# Binder variants against an acyl carrier protein

The target was an acyl carrier protein from Cyanophyceae.

Target sequence: MSEQAKINETVQDIVLDCIQEVTTQGWGRIQIEQGAAANILAGGGYIDSLGLTSLLIAIEQDIEAELGFTMNLTSTITEITPSSTNPLATVGSLTDYIVDCIHNATVCGGV

Starting binder sequence: NLRGIPRPERRRVSFYLMGHTADVLLKAMARRGLSIDDPGGLAIDAPAYKAVVRKFADELFAEGDTVEEAYAAIDRIDFEPDVERNLRLALN

The two are predicted to dock like this:
Amino acid sequence: MSEQAKINETVQDIVLDCIQEVTTQGWGRIQIEQGAAANILAGGGYIDSLGLTSLLIAIEQDIEAELGFTMNLTSTITEITPSSTNPLATVGSLTDYIVDCIHNATVCGGV
Amino acid sequence: NLRGIPRPERRRVSFYLMGHTADVLLKAMARRGLSIDDPGGLAIDAPAYKAVVRKFADELFAEGDTVEEAYAAIDRIDFEPDVERNLRLALN
Repeated sequence: MSEQAKINETVQDIVLDCIQEVTTQGWGRIQIEQGAAANILAGGGYIDSLGLTSLLIAIEQDIEAELGFTMNLTSTITEITPSSTNPLATVGSLTDYIVDCIHNATVCGGV
Repeated sequence: NLRGIPRPERRRVSFYLMGHTADVLLKAMARRGLSIDDPGGLAIDAPAYKAVVRKFADELFAEGDTVEEAYAAIDRIDFEPDVERNLRLALN
């Protein structure tokens, strides 16, 4: 399995695990059964801005612990994006955004 | 120390801390007649909320506590001064 595919799988697992914890704690109602297609801000689920901020903080912590990358995901809450490119729309879009950030740090920064 | 605790357990501690911070924030907002989902358009300032959470998380992780000790420590934290300060900053 390629290194890129391993990173993608790890990031998606972290995102799903953090969303599961949000739901277990009662901070949102996100149906994770759809995997990557599961809605975060798109229709079908609900999370308020406080729950969303908490989710992103948890993901940041797990990404740093597992992959060694420090990132600022909470800044995406205020970003204006086309609906088809909103990183917070689904598990898949958030996973892709994080993987792309890691890839850019690896390729562009050389560090 | 909490940095050595398995990731699922550390995640649960982190969410417990965030839950206490959020509870105090929501009550402080309610005293001002505000809601995070108010149609009038106020939302939590993510950097300010994160700053409070990060401050107390750093203090907890520095002490090298077990999971049980971390839960007890969180129960003893007075969140109000930090939440009130950061809420006032976010609203201005």

Every structure described here was a computer model, and every effect on binding was predicted from such models, not measured.

## The acidic face and the second helix

With phenylalanine in place of Arg7 and histidine in place of Ile44, the binder was predicted to end up binding far worse, and the starting design remained the running best. Arg7, on the binder's first helix, had packed on the target's Asp62 and Glu66 and formed a salt bridge with Glu66. Ile44, on the second helix, had no steady contact with the target. Neither new side chain could be placed with confidence. Phenylalanine cannot replace a positive charge beside two acids, which may have contributed, but the two substitutions were not separated.

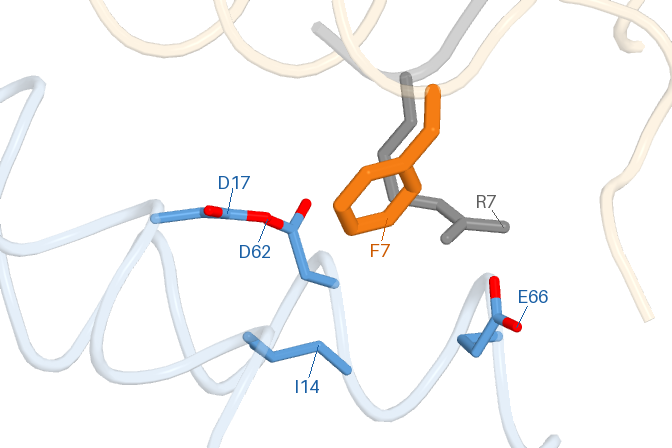
Phenylalanine in place of Arg7, with the target's Asp17, Asp62 and Glu66 nearby; the old side chain is gray, the new one orange and the target's residues blue. Throughout, dashed lines are the polar contacts of just the one model drawn; some don't hold up in repeat predictions, and the text doesn't count them.

Binding was next evaluated for valine in place of Ala46, a substitution predicted to help, and this variant became the running best. Position 46 lies on the binder's second helix. Alanine had only brushed the target's Thr53; valine reached Thr53, Thr74 and Ile77, though still lightly. The binder's Arg11 also gained a salt bridge with the target's Asp17. The larger nonpolar side chain probably suited this largely uncharged surface better.

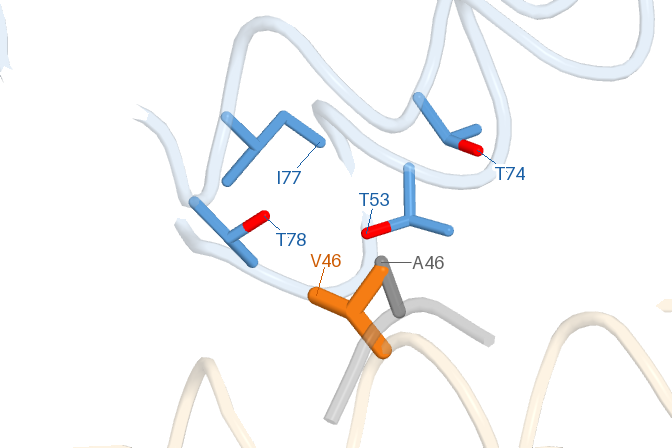
Valine in place of Ala46, shown with the target's Thr53, Thr74, Ile77 and Thr78.

Given lysine in place of Arg54 and serine in place of Asp78, the binder would be expected to bind the target much worse, so the variant was set aside. Arg54, on the second helix, had formed a salt bridge with the target's Glu60, and lysine made no steady contact there. Position 78, in a loop, touched nothing on the target before or after. Lysine keeps the positive charge, so the lost salt bridge alone does not clearly explain so large a drop.

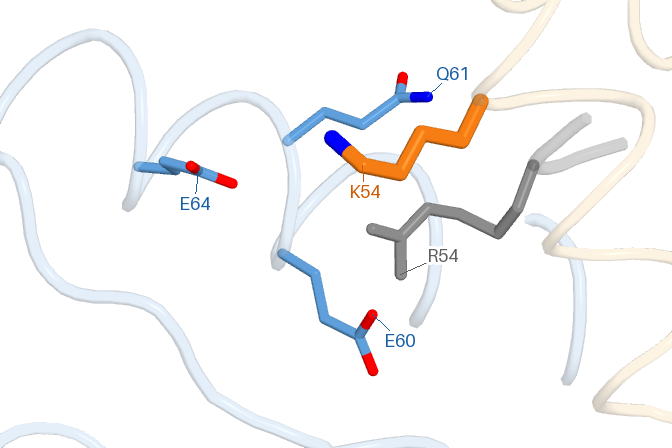
Lysine in place of Arg54, shown with the target's Glu60, Gln61 and Glu64.

With lysine in place of Val46, the binder was predicted to end up binding far worse, and valine was kept. Valine had lightly touched the target's Thr53, Thr74 and Ile77, whereas the model gave lysine no reliable position. This was the only substitution, so the predicted loss belongs to it. A charged side chain was probably a poor match for a surface offering no acidic partner among those contacts.

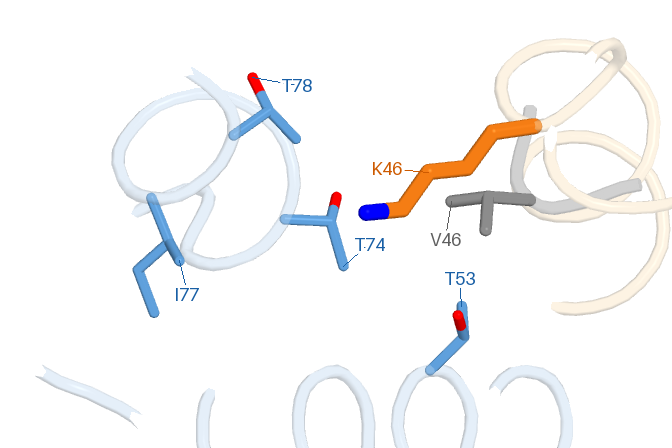
Lysine in place of Val46, shown with the target's Thr53, Thr74, Ile77 and Thr78.

## The start of the second helix

Binding was then evaluated for glutamate in place of Asp38 together with phenylalanine in place of Asp45, a pair predicted to help, and this variant became the running best. Position 38, in a loop, had no steady contact with either side chain. At position 45, on the second helix, aspartate had hydrogen-bonded to the target's Ser49; phenylalanine instead packed on Leu50 and Thr53. The neighboring Val46 now also packed on the target's Thr74 and Thr78. Nonpolar contact with Leu50 is a plausible source of the gain, although the pair was not tested apart.

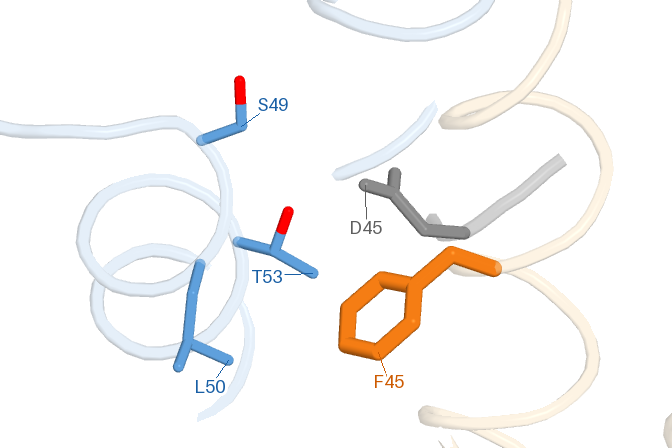
Phenylalanine in place of Asp45, shown with the target's Ser49, Leu50 and Thr53.

Given arginine in place of Ala43, the binder would be expected to bind the target no differently, and the variant was not carried forward. Alanine, on the second helix, had made no steady contact, and arginine only grazed the target's Thr78. Nearby, the binder's Ile36 gained packing on Leu50 while its Leu42 lost packing on Ser49. The new side chain probably found too little to hold to change the prediction.

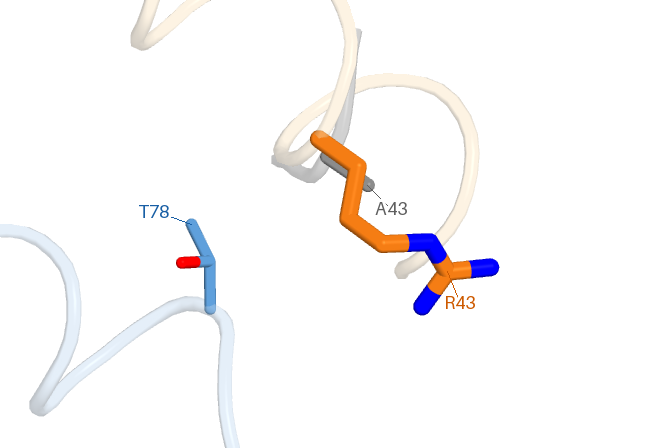
Arginine in place of Ala43, shown with the target's Thr78.

## Around the target's Trp27 and Ser49

With isoleucine in place of Met18 and alanine in place of Leu42, the binder was predicted to end up binding far worse, and the running best stood. Met18, on the first helix, had packed on the target's Trp27, Ser54 and Ile57; isoleucine kept Trp27 and added Ala58 but lost the other two. Leu42, on the second helix, had packed on Ser49, which alanine no longer reached. Contacts made by the binder's Arg7, Ser14 and Phe15 were also lost. Both new side chains are shorter, a likely factor, but their shares cannot be divided.

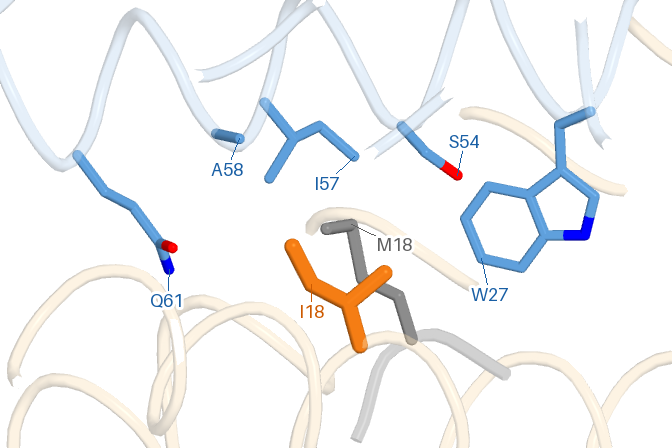
Isoleucine in place of Met18, shown with the target's Trp27, Ser54, Ile57, Ala58 and Gln61.

Binding was evaluated for glutamate in place of Ile36 and threonine in place of Leu42, which were predicted neither to help nor to hurt, so the running best was retained. Ile36, in a loop, and Leu42 had both packed on the target's Ser49. Glutamate lightly touched Ser49 and Leu50; threonine lightly touched Ser49, Ile77 and Thr78. Val46 lost its packing on Thr74. These polar replacements may have been tolerated because Ser49 is itself polar.

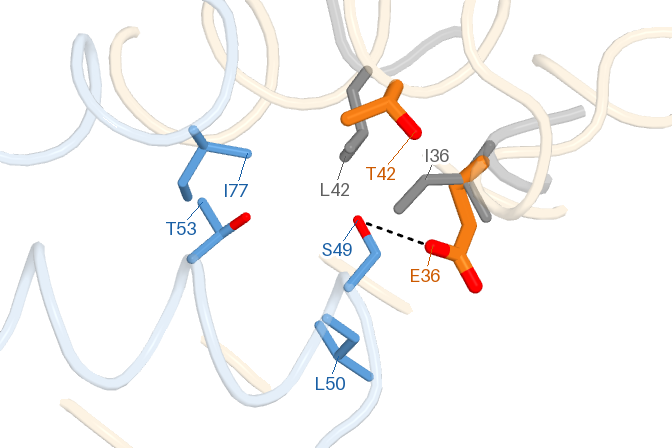
Threonine in place of Leu42 and glutamate in place of Ile36, shown with the target's Ser49, Leu50, Thr53 and Ile77.

Given lysine in place of Arg10 and valine in place of Ile36, the binder would be expected to bind about as well as before, and neither substitution was adopted. Arg10, on the first helix, had formed salt bridges with the target's Asp62 and Glu66, while lysine made no steady contact. Valine touched Ser49 more lightly than isoleucine had, and the binder's Leu42 gained packing on Ile77. The contacts do not show why losing the salt bridges cost so little.

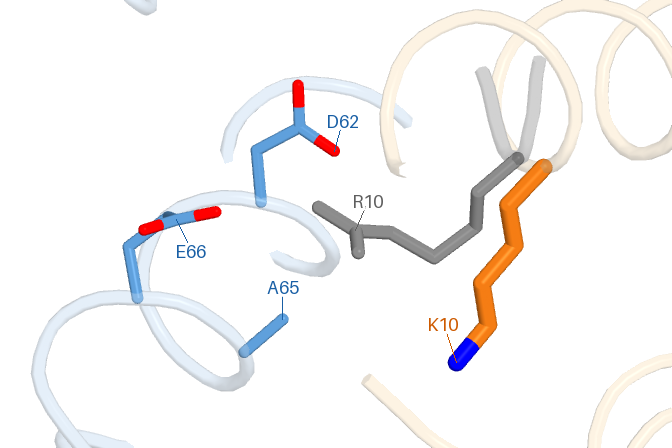
Lysine in place of Arg10, shown with the target's Asp62, Ala65 and Glu66.

## Along the helix edges

With lysine in place of Arg54 and leucine in place of Glu80, the binder was predicted to end up binding about as well as before, and the running best was unchanged. In this background Arg54 had only grazed the target's Glu60, and lysine made no steady contact. Position 80, on the fourth helix, touched nothing in either form. With so little contact to lose, a neutral result is unsurprising. The earlier, much worse variant with lysine at 54 differed in its partner substitution and its background.

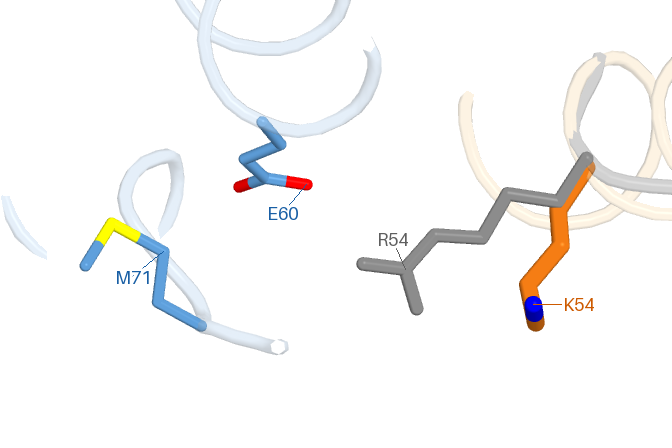
Lysine in place of Arg54, shown with the target's Glu60 and Met71.

Binding was evaluated for glutamate in place of Arg31, which was predicted neither to help nor to hurt, and arginine was kept. Position 31, on the first helix, had no steady contact with the target in either form, which probably explains why even a reversal of charge was tolerated. Elsewhere, the binder's Arg7 lost its salt bridge with Asp17 and Arg10 its salt bridge with Glu66, while Ile36 and Leu42 gained packing on Leu50 and Ile77.

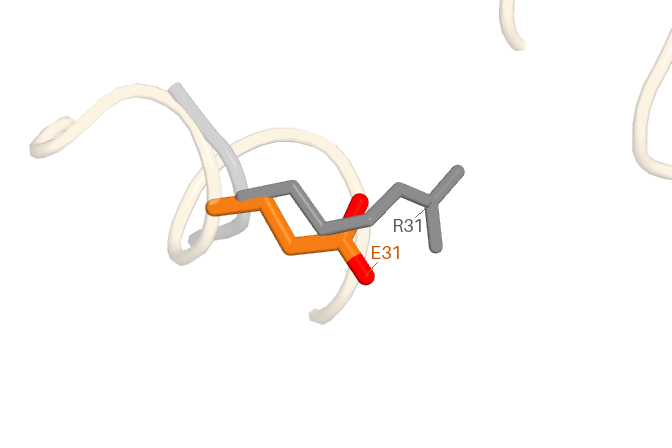
Glutamate in place of Arg31, with no target residue close enough to be drawn.

Given glycine in place of Ser14 and alanine in place of Val46, the binder would be expected to bind the target no differently, and the variant was not carried forward. Ser14, on the first helix, had hydrogen-bonded to the target's Gln61, a contact glycine lacked. Val46 had packed on Thr53, Thr74 and Thr78; alanine only lightly touched Thr53 and Thr78. Ile36 and Leu42 of the binder gained packing on Leu50 and Ile77, which may have offset the losses.

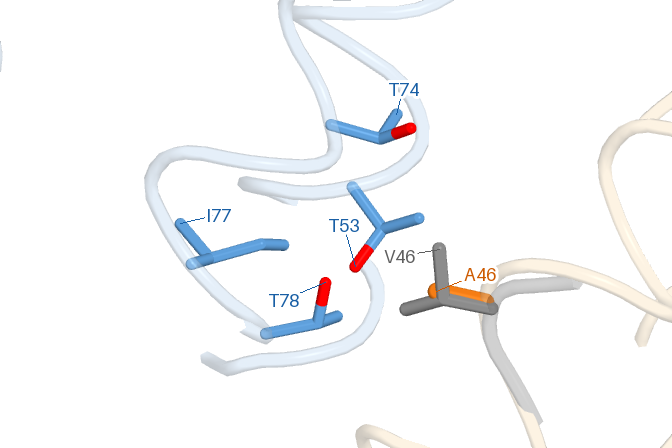
Alanine in place of Val46, shown with the target's Thr53, Thr74, Ile77 and Thr78.

## Between Trp27 and Leu50 of the target

With valine in place of Met18, the binder was predicted to end up binding far worse, and methionine stayed. Valine still packed on the target's Trp27 but lost Ser54 and Ile57, and the binder's Phe15 lost its packing on Gln25. Gains by Arg7 at Glu66 and Ile36 at Leu50 did not make up the difference. As the sole substitution, valine was responsible for the predicted drop, probably because it is too short to cover the same surface.

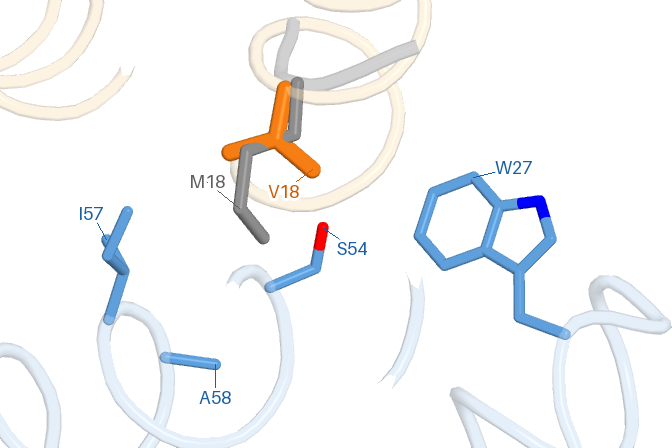
Valine in place of Met18, shown with the target's Trp27, Ser54, Ile57 and Ala58.

Binding was evaluated for lysine in place of Pro8 and tyrosine in place of Met18, which were predicted to leave it about the same, so the running best was retained. Position 8, on the first helix, made no steady contact before or after. Tyrosine kept the packing on the target's Trp27 and Ile57, lost Ser54 and gained a hydrogen bond to Gln61. Its larger aromatic side chain probably preserved enough of methionine's nonpolar contact.

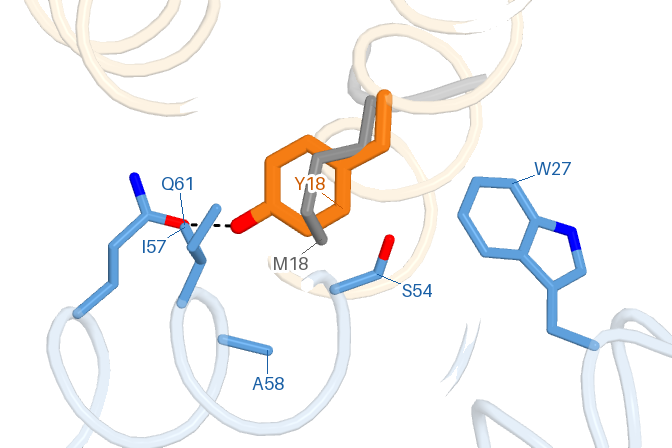
Tyrosine in place of Met18, shown with the target's Trp27, Ser54, Ile57, Ala58 and Gln61.

Given glutamine in place of Arg10 and isoleucine in place of Tyr49, the binder would be expected to bind about as well as before, and the pair was not adopted. Glutamine, being uncharged, could not form Arg10's salt bridges with the target's Asp62 and Glu66. Tyr49, on the second helix, had packed on Leu50, Thr53 and Ile57 and hydrogen-bonded to Ser54; isoleucine only lightly touched Thr53 and Ile57. Arg7 exchanged its salt bridge with Asp17 for one with Asp62. These changes do not fully explain the neutral prediction.

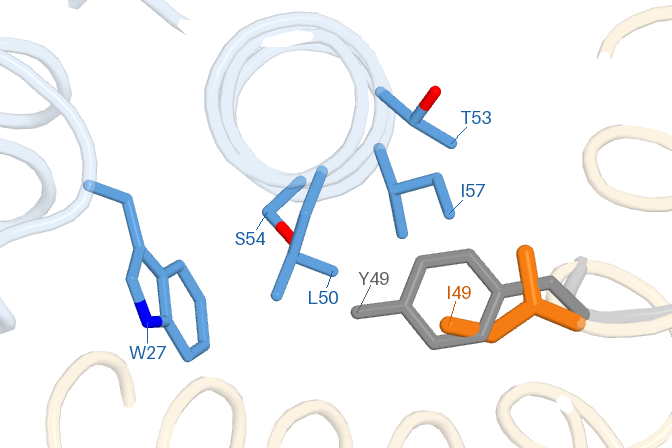
Isoleucine in place of Tyr49, shown with the target's Trp27, Leu50, Thr53, Ser54 and Ile57.

With arginine in place of Leu26, the binder was predicted to end up binding about as well as before, and leucine was kept. Both side chains, on the first helix, only grazed the target's Leu50, so there was probably little at stake in the exchange. Small gains appeared elsewhere, through the binder's Arg7, Ile36 and Leu42.

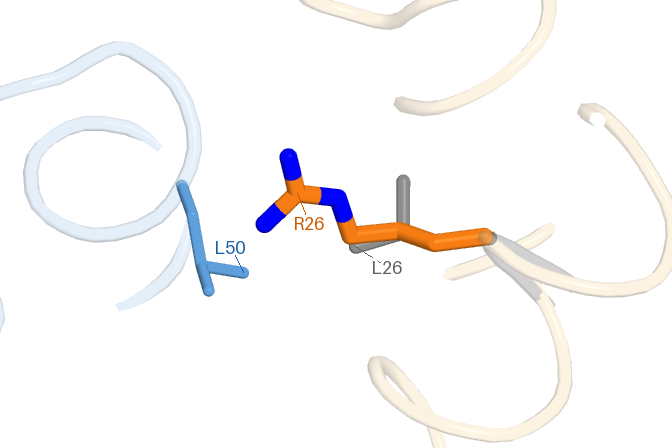
Arginine in place of Leu26, shown with the target's Leu50.

Binding was evaluated for lysine in place of Phe15 and isoleucine in place of Phe45, a pair predicted to hurt, and the running best stood. Phe15, on the first helix, had packed on the target's Glu21, Val22, Gln25, Trp27 and Ala58; lysine kept only Gln25. Phe45 had packed on Leu50 and Thr53, while isoleucine merely brushed Leu50. Loss of aromatic, nonpolar surface at both sites is the likely reason, though their shares are unknown.

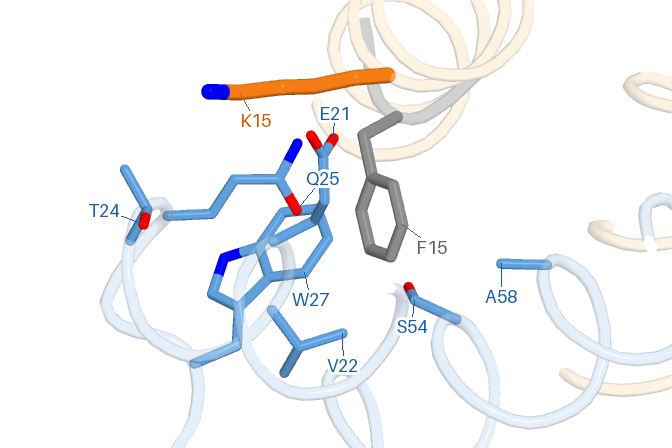
Lysine in place of Phe15, shown with the target's Glu21, Val22, Gln25, Trp27 and Ala58.

## The assembled interface

The overall best design carried valine at 46, glutamate at 38 and phenylalanine at 45, and was predicted to bind far better than the starting design.

Final binder sequence: NLRGIPRPERRRVSFYLMGHTADVLLKAMARRGLSIDEPGGLAIFVPAYKAVVRKFADELFAEGDTVEEAYAAIDRIDFEPDVERNLRLALN

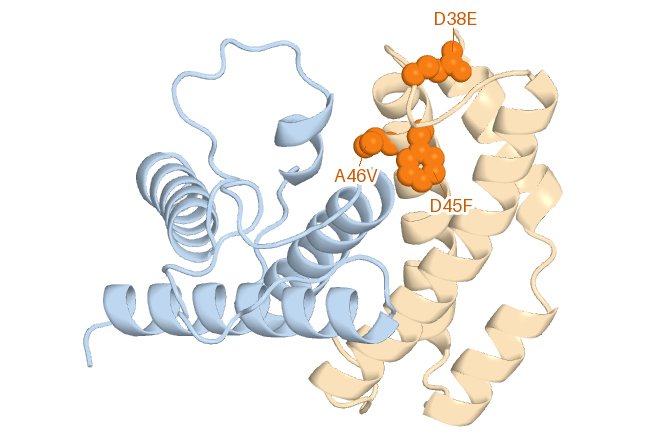
The whole final complex, with the target pale blue, the binder pale orange and the side chains that differ from the start shown as orange spheres.

## What this target wants from a binder

The predictions favored a nonpolar core flanked by positive charge. At position 18, the side chain needed enough length or bulk to cover the target's Trp27 and Ile57: methionine served, tyrosine held up alongside a second substitution, and valine alone was much worse. Position 46 favored a small, nonpolar side chain. Valine improved on alanine in the starting design, though a later return to alanine, made with another change, was neutral; lysine is best avoided.

Phenylalanine appeared to suit position 45, against Leu50 and Thr53, and position 15, around Trp27, but both inferences rest on paired substitutions. Arg7, Arg10 and Arg11 faced the target's acidic Asp17, Glu21, Asp62 and Glu66, where positive charge makes chemical sense. Even so, Arg10 tolerated replacement in two paired variants, Arg7 was replaced only alongside another change, and Arg11 was never varied. Lys50, which contacted Glu60, Asn72 and Thr74, was also untested.

Positions 26, 31 and 43 tolerated new charges when changed alone, so they offer freedom more than affinity in these predictions. Position 54 remains unsettled, since lysine there accompanied both a much worse result and a neutral one. The clearest things to avoid are a short, branched side chain at 18 and a charge at 46.